Client: The target is a zinc ribbon domain-containing protein from Motilimonas: MKALACPSCNEQMNYLGKFTYHCEPCDKTYQAQVHCNQCGERLELLKACGAVDFFCNSCNEMKSKSSADYRLTELSQ

The starting nanobody is: DVQLVESGGGSVQAGGSLRLSCAASGRTVSDYTMAWFRQAPGKEREFVVAIIWGLGYTSYADSVKGRFTISVDNAKDTVYLQMNSLKPEDTAVYYCAADEYISRRAEEYRYWGLGTQVTVSS

In silico complex, binder last:
Amino acid sequence: MKALACPSCNEQMNYLGKFTYHCEPCDKTYQAQVHCNQCGERLELLKACGAVDFFCNSCNEMKSKSSADYRLTELSQ
Amino acid sequence: DVQLVESGGGSVQAGGSLRLSCAASGRTVSDYTMAWFRQAPGKEREFVVAIIWGLGYTSYADSVKGRFTISVDNAKDTVYLQMNSLKPEDTAVYYCAADEYISRRAEEYRYWGLGTQVTVSS
């Protein structure tokens, strides 16, 4: 999964799975929702053979993990 | 794709308890966030509770905190909602929902059950 920095302290976060990240220094947990960098719509997650691919239904094309826009939402404990 | 079937609804007097079930099926059910919403007549769907399956993270609406408990039986791919100390204002159709991401907004959830009626009388 793509490495993401904590929006509060800018340290690299620990990936917990299911698009969920934990910032150990801040003791905060975030979920990263993936959006198309071209049109801004939420990407569809295509799961096959243990892999996850991103598909933009609006642009009708596959998106790489590097071209996705990752939007963090803090989860309350 | 995920298919959701709710059960366990019914009528109960105030102060009583009910347990709702949401049977989930599909190849990747364990990867989904599961949630309960409810809708009283003439109102919009209201968030009740959500759980990130597998991580144990839960988020409850303030109106049900301490009275409702969400749980999961992984062997049966089933989510439960234990509702205690029921009040007439809990009367609603209860819906099970699933999505990749957790949210308190109903429009964010991709998959929905058909709902089960809960009626709490004074």

Consultant: All structures and outcomes here are computed predictions, with no binding measured.

Client: Numbering each chain sequentially, what does S30T/G54S/Y101D do to the nanobody?

Consultant: It is predicted to bind far worse. In CDR3, Y101 lies against target F19, Q31, Q33 and R42 and hydrogen-bonds to the V34 backbone. S30 in CDR1 and G54 in CDR2 sit by target K18. The variant has no reliable placement, plausibly because a small, charged aspartate cannot stand in for the ring, though all three replacements could contribute.

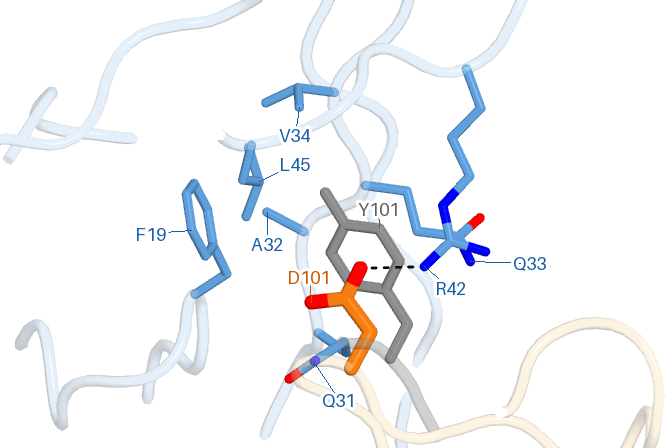
Y101D near target F19, Q31, Q33 and R42, with the old side chain gray, the new one orange and target residues blue. In every panel, a dashed line is a polar contact in that particular model; the description keeps to bonds found in a majority of the models.

Client: What about W53R/E100D/Y101F?

Consultant: That comes out ahead in the prediction and becomes the template, the design that replacements build on. D100 keeps glutamate's contact with target L45 and adds a salt bridge to K47. F101 gives up the hydroxyl's hydrogen bond but meets target F19, Q31, Q33 and L45, a partly nonpolar patch that may suit phenylalanine. CDR2 position 53 loses its backbone bond to target K18, while binder Y32 settles against target K18, F19 and K47. The credit cannot be divided.

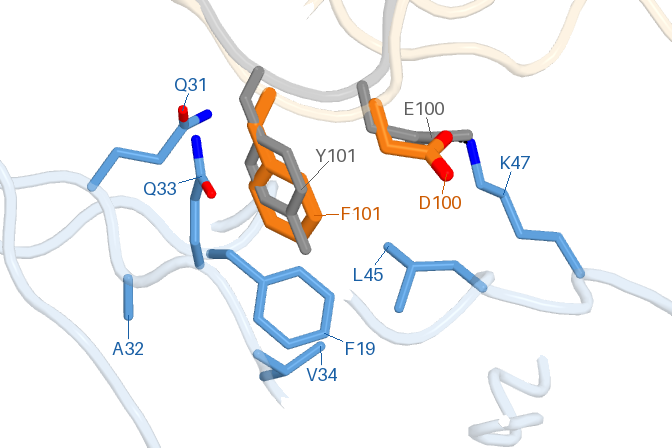
Y101F/E100D beside target F19, Q33, L45 and K47.

Client: And Y32F/D99E/F101Q on that template?

Consultant: The predicted effect is negative. F32 loses tyrosine's contacts, while E99 retains the salt bridge to target R42. Q101 hydrogen-bonds to target R42 and the A32 backbone but leaves F19 and Q31. Polar bonds may be poor compensation for aromatic packing here.

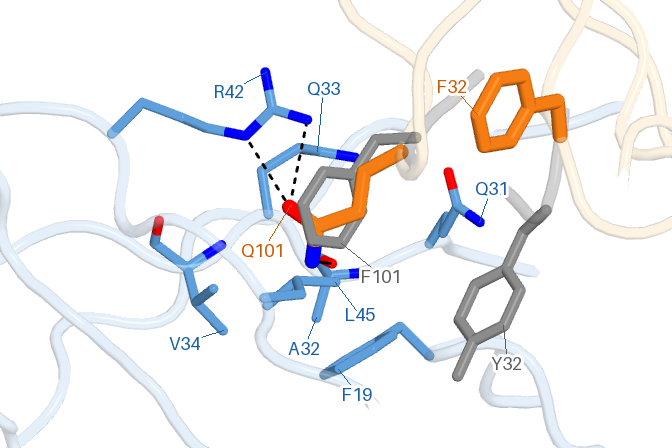
F101Q/Y32F with target F19, A32, Q33 and R42.

Client: How does E108T in CDR3 fare?

Consultant: Predicted binding is about the same, so the template stays. This position bonds to target R42 through its backbone, which threonine does too. Binder Y32 loses its packing, perhaps offset by T28 reaching target K47 and F101 reaching target R42.

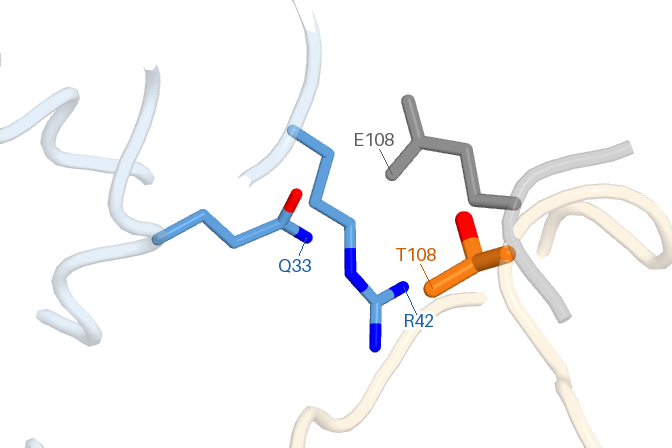
E108T beside target Q33 and R42.

Client: What happens with S30N/T33I/G54F/R110K?

Consultant: This step is a predicted gain and becomes the template. In CDR3, R110 touches target E44 but sits near the positive R42; K110 makes no lasting contact, possibly easing repulsion. N30 keeps a backbone bond to target K47, I33 newly grazes target Q31, and F54 rests on target K18. Binder I52 also gains packing against target T20, Q31 and L75. Which replacement matters is unresolved.

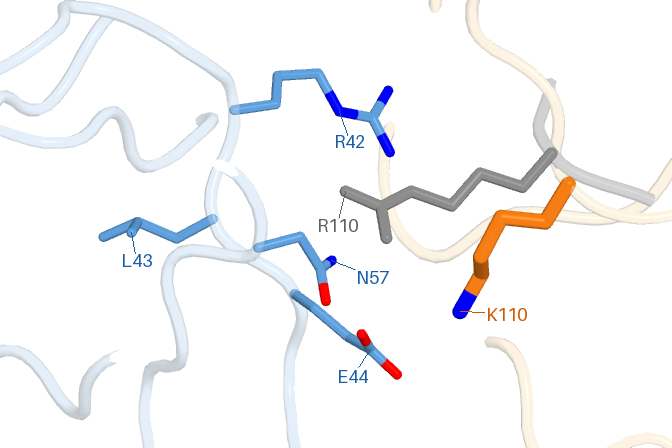
R110K near target R42, L43 and E44.

Client: What does I52F/Y57R/T58S/E108P do?

Consultant: It is expected to be a much weaker binder, with no dependable pose. In the template's CDR2, Y57 lies against target L16, T29, L75 and Q77, and T58 pairs backbones with target S76. Extra bulk at 52 or charge at 57 might disrupt this patch, and P108 cannot keep the salt bridge E108 now makes with target R42.

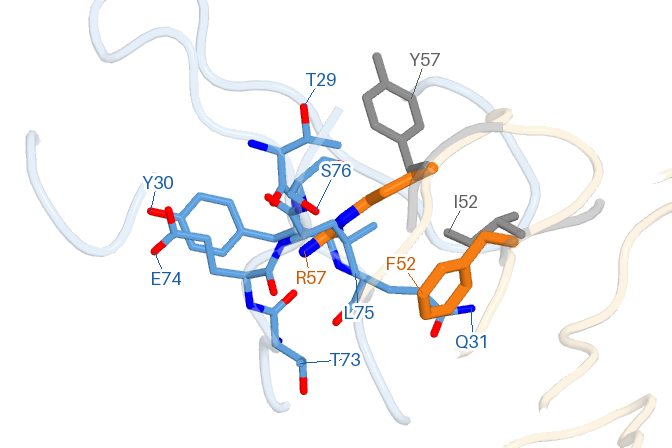
Y57R/I52F laid onto the template's pose, near target T29, Q31, L75 and S76.

Client: And F101Y alone?

Consultant: It comes out behind in the prediction. Tyrosine adds a hydrogen bond to the target's L43 backbone but loses phenylalanine's contacts with F19 and A32. The hydroxyl seems to shift the ring away from a better fit.

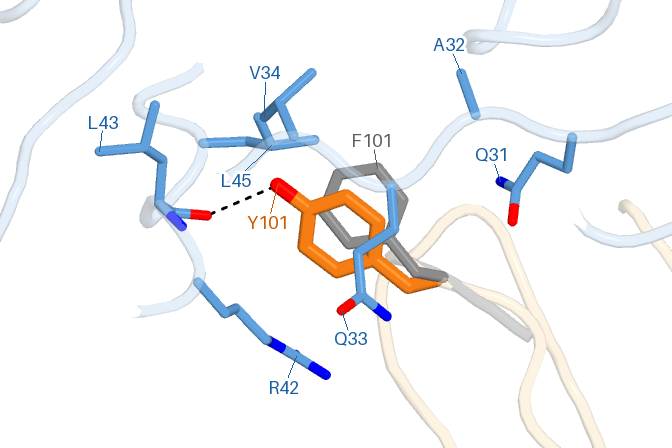
F101Y among target A32, Q33, R42 and L43.

Client: How about G56T/D100N/F101W/E108D?

Consultant: That brings a large predicted loss, and the complex is too uncertain to read. Neutral N100 cannot keep the salt bridge to target K47, and tryptophan may overfill phenylalanine's site. Shortening E108 or enlarging G56, which skims target Q77, could also matter.

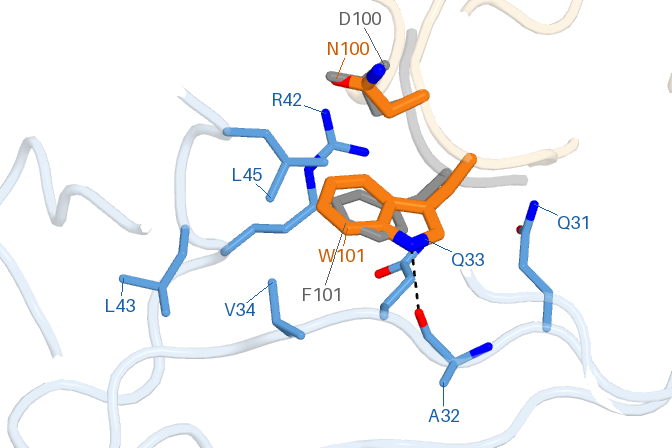
F101W/D100N near target Q31, Q33, R42 and L45.

Client: What is the effect of N30D/Y32L/E108D?

Consultant: The variant is predicted to bind far worse. Y32 lies across target K18, F19, L45 and K47, whereas L32 holds no contact. D30 loses the backbone bond to target K47, and binder I52 loses much of its packing. D108 still pairs with target R42, so the CDR1 replacements look the likelier cause.

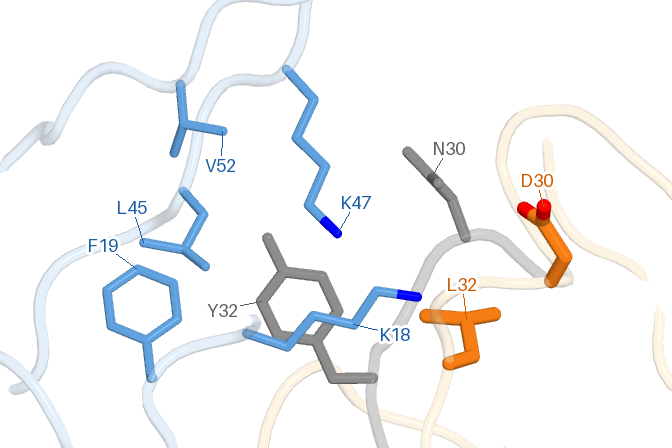
Y32L/N30D beside target K18, F19, L45 and K47.

Client: And E108S by itself?

Consultant: The predicted effect is strongly negative, leaving no trustworthy pose. Serine cannot form the salt bridge to target R42. The earlier template lacks that bridge, which may be why it tolerates threonine, but the contacts hardly explain so large a drop.

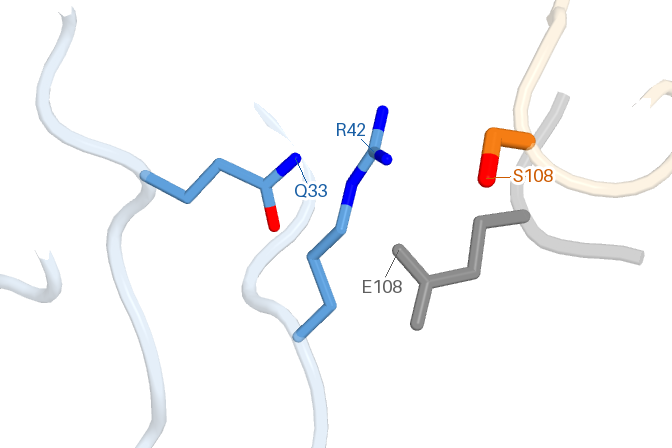
E108S beside target Q33 and R42.

Client: Where does Y32N/Y57H/F101M/I102V land?

Consultant: Far behind in the prediction, without a credible placement. It changes an aromatic packing residue in each CDR, along with I102, whose backbone bonds to target Q31. Losing so much ring surface is a plausible cause.

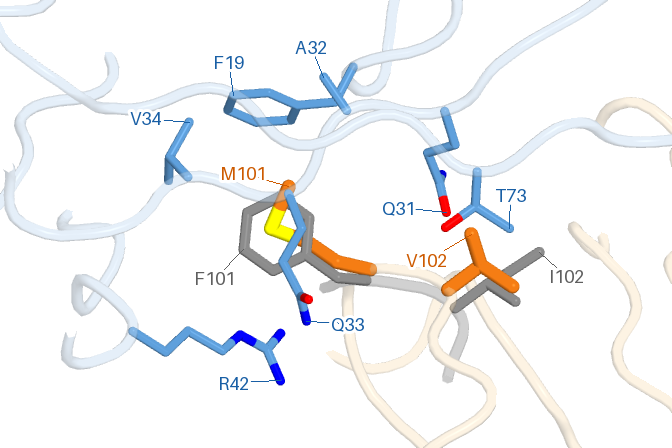
F101M/I102V near target F19, Q31, Q33 and V34.

Client: What about I33L/Y57Q/D99E/F101Y?

Consultant: It is expected to be a far weaker binder, and its contacts cannot be assigned. F101Y is already unfavorable alone. Q57 also removes the ring lying on target L16 and L75, while E99 lengthens a partner of target R42. The share of each, and of I33L, is unknown.

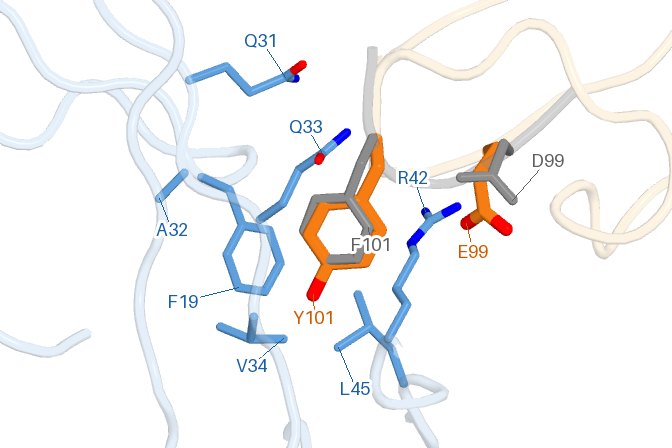
F101Y/D99E with target F19, Q33, R42 and L45.

Client: How does I33H/T58L/D100Y/F101S compare?

Consultant: It is predicted to bind worse. H33 reaches target K18, Y100 covers target F19 and L45, and S101 hydrogen-bonds to target Q31, Q33 and the A32 backbone. These apparently fail to repay the loss of most F101 packing, the D100 salt bridge and the backbone pairing of T58 with target S76.

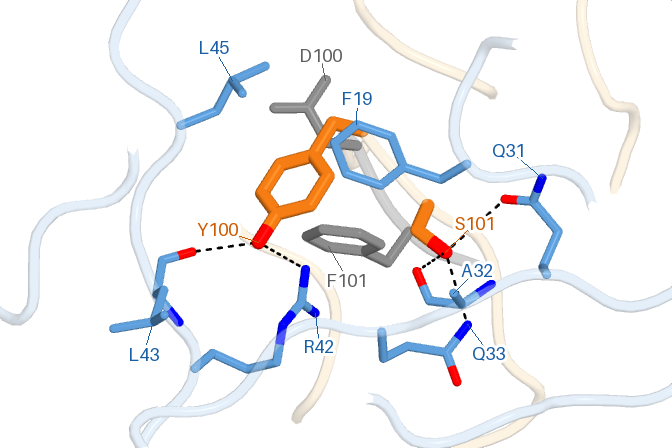
F101S/D100Y among target F19, Q31, Q33 and L45.

Client: And L55P/G56Y/Y57R/I102V?

Consultant: This step gives a large predicted loss, with no settled binding mode. In the template, L55 rests on target K18 and T20. Adding proline and removing glycine may distort CDR2, and arginine again displaces the Y57 ring.

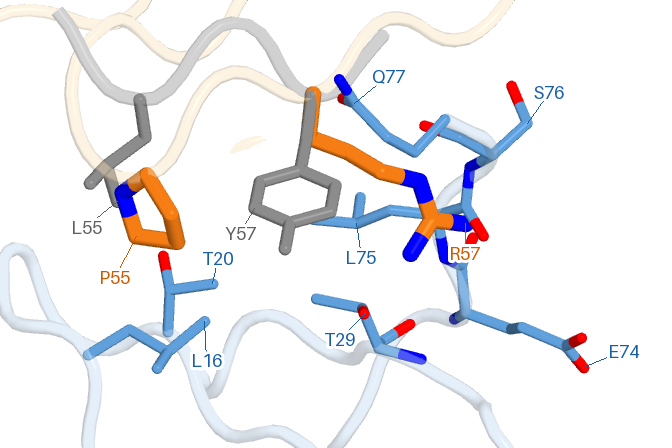
Y57R/L55P laid onto the template's pose, near target L16, T20, L75 and Q77.

Client: What does I52R/G56A/T58R/I102P do?

Consultant: It comes out far behind in the prediction and cannot be placed reliably. R52 puts a long, charged side chain where isoleucine fits among target K18, T20, Q31 and L75. Proline restricts the backbone and lacks an amide hydrogen, so P102 might break the bond to target Q31.

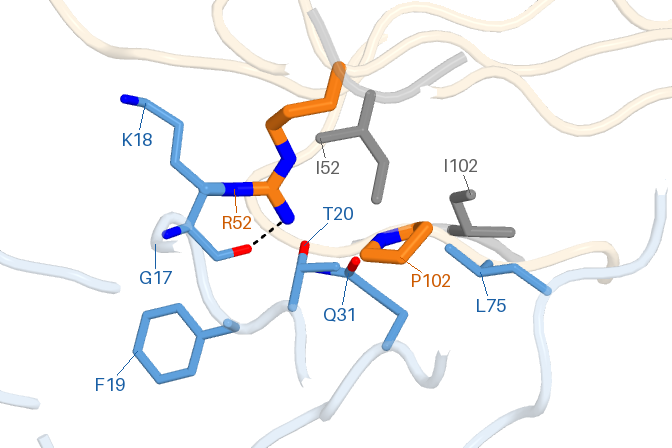
I52R/I102P near target K18, T20, Q31 and L75.

Client: What about F54G?

Consultant: It is predicted to bind better and is kept. Glycine gives up the ring's packing on target K18, but neighboring R53 gains a backbone bond to that lysine, while Y57 loses its bond to target Q77. Glycine's flexibility may let CDR2 sit more comfortably. A favorable group of replacements can evidently carry an unfavorable member.

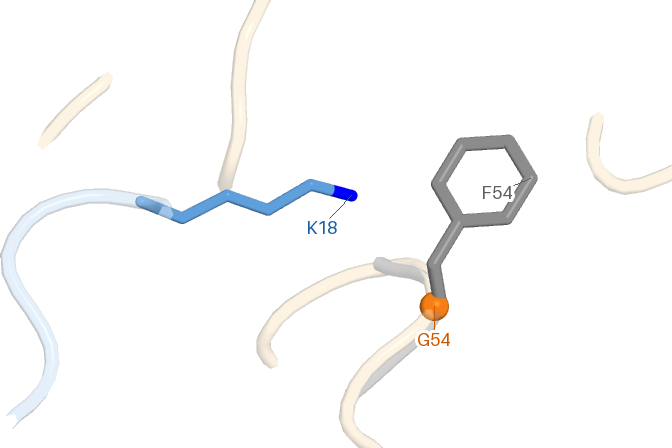
F54G beside target K18.

Client: Which design is best overall?

Consultant: This one, carrying S30N/T33I/W53R/E100D/Y101F/R110K. It has a confidently modelled interface and is predicted to bind far better than the start: DVQLVESGGGSVQAGGSLRLSCAASGRTVNDYIMAWFRQAPGKEREFVVAIIRGLGYTSYADSVKGRFTISVDNAKDTVYLQMNSLKPEDTAVYYCAADDFISRRAEEYKYWGLGTQVTVSS

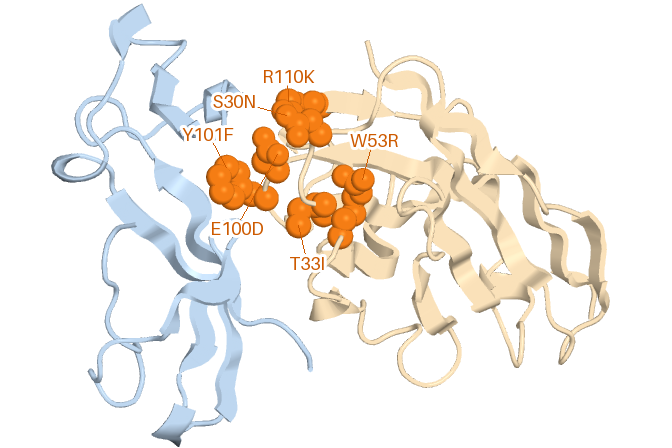
The final complex, with the target pale blue, the binder pale orange and side chains that differ from the start as orange spheres.

Client: So what does this target want from a binder?

Consultant: The predictions favor phenylalanine at binder position 101, against target F19, V34 and L45, where even tyrosine does worse. They favor acidic CDR3 residues facing the target's positive charges: D99 and E108 for R42, and D100 for K47. In CDR1, Y32 covers target K18, F19 and K47. In CDR2, I52, L55 and Y57 supply nonpolar and aromatic surface for target L16, T20 and L75, with glycine preferred to phenylalanine at 54. Backbone bonds from binder positions 30, 53, 58 and 102 add to the interface.

The predictions argue against trading the rings at 32, 57 and 101 for smaller or polar side chains, and against breaking the salt bridges. Arginine at 52 or 57, positive charge near target R42, and proline in the contacting loops also look best avoided. Positions 54, 101 and 108 have evidence from single replacements; the rest is inferred from contacts and combined steps.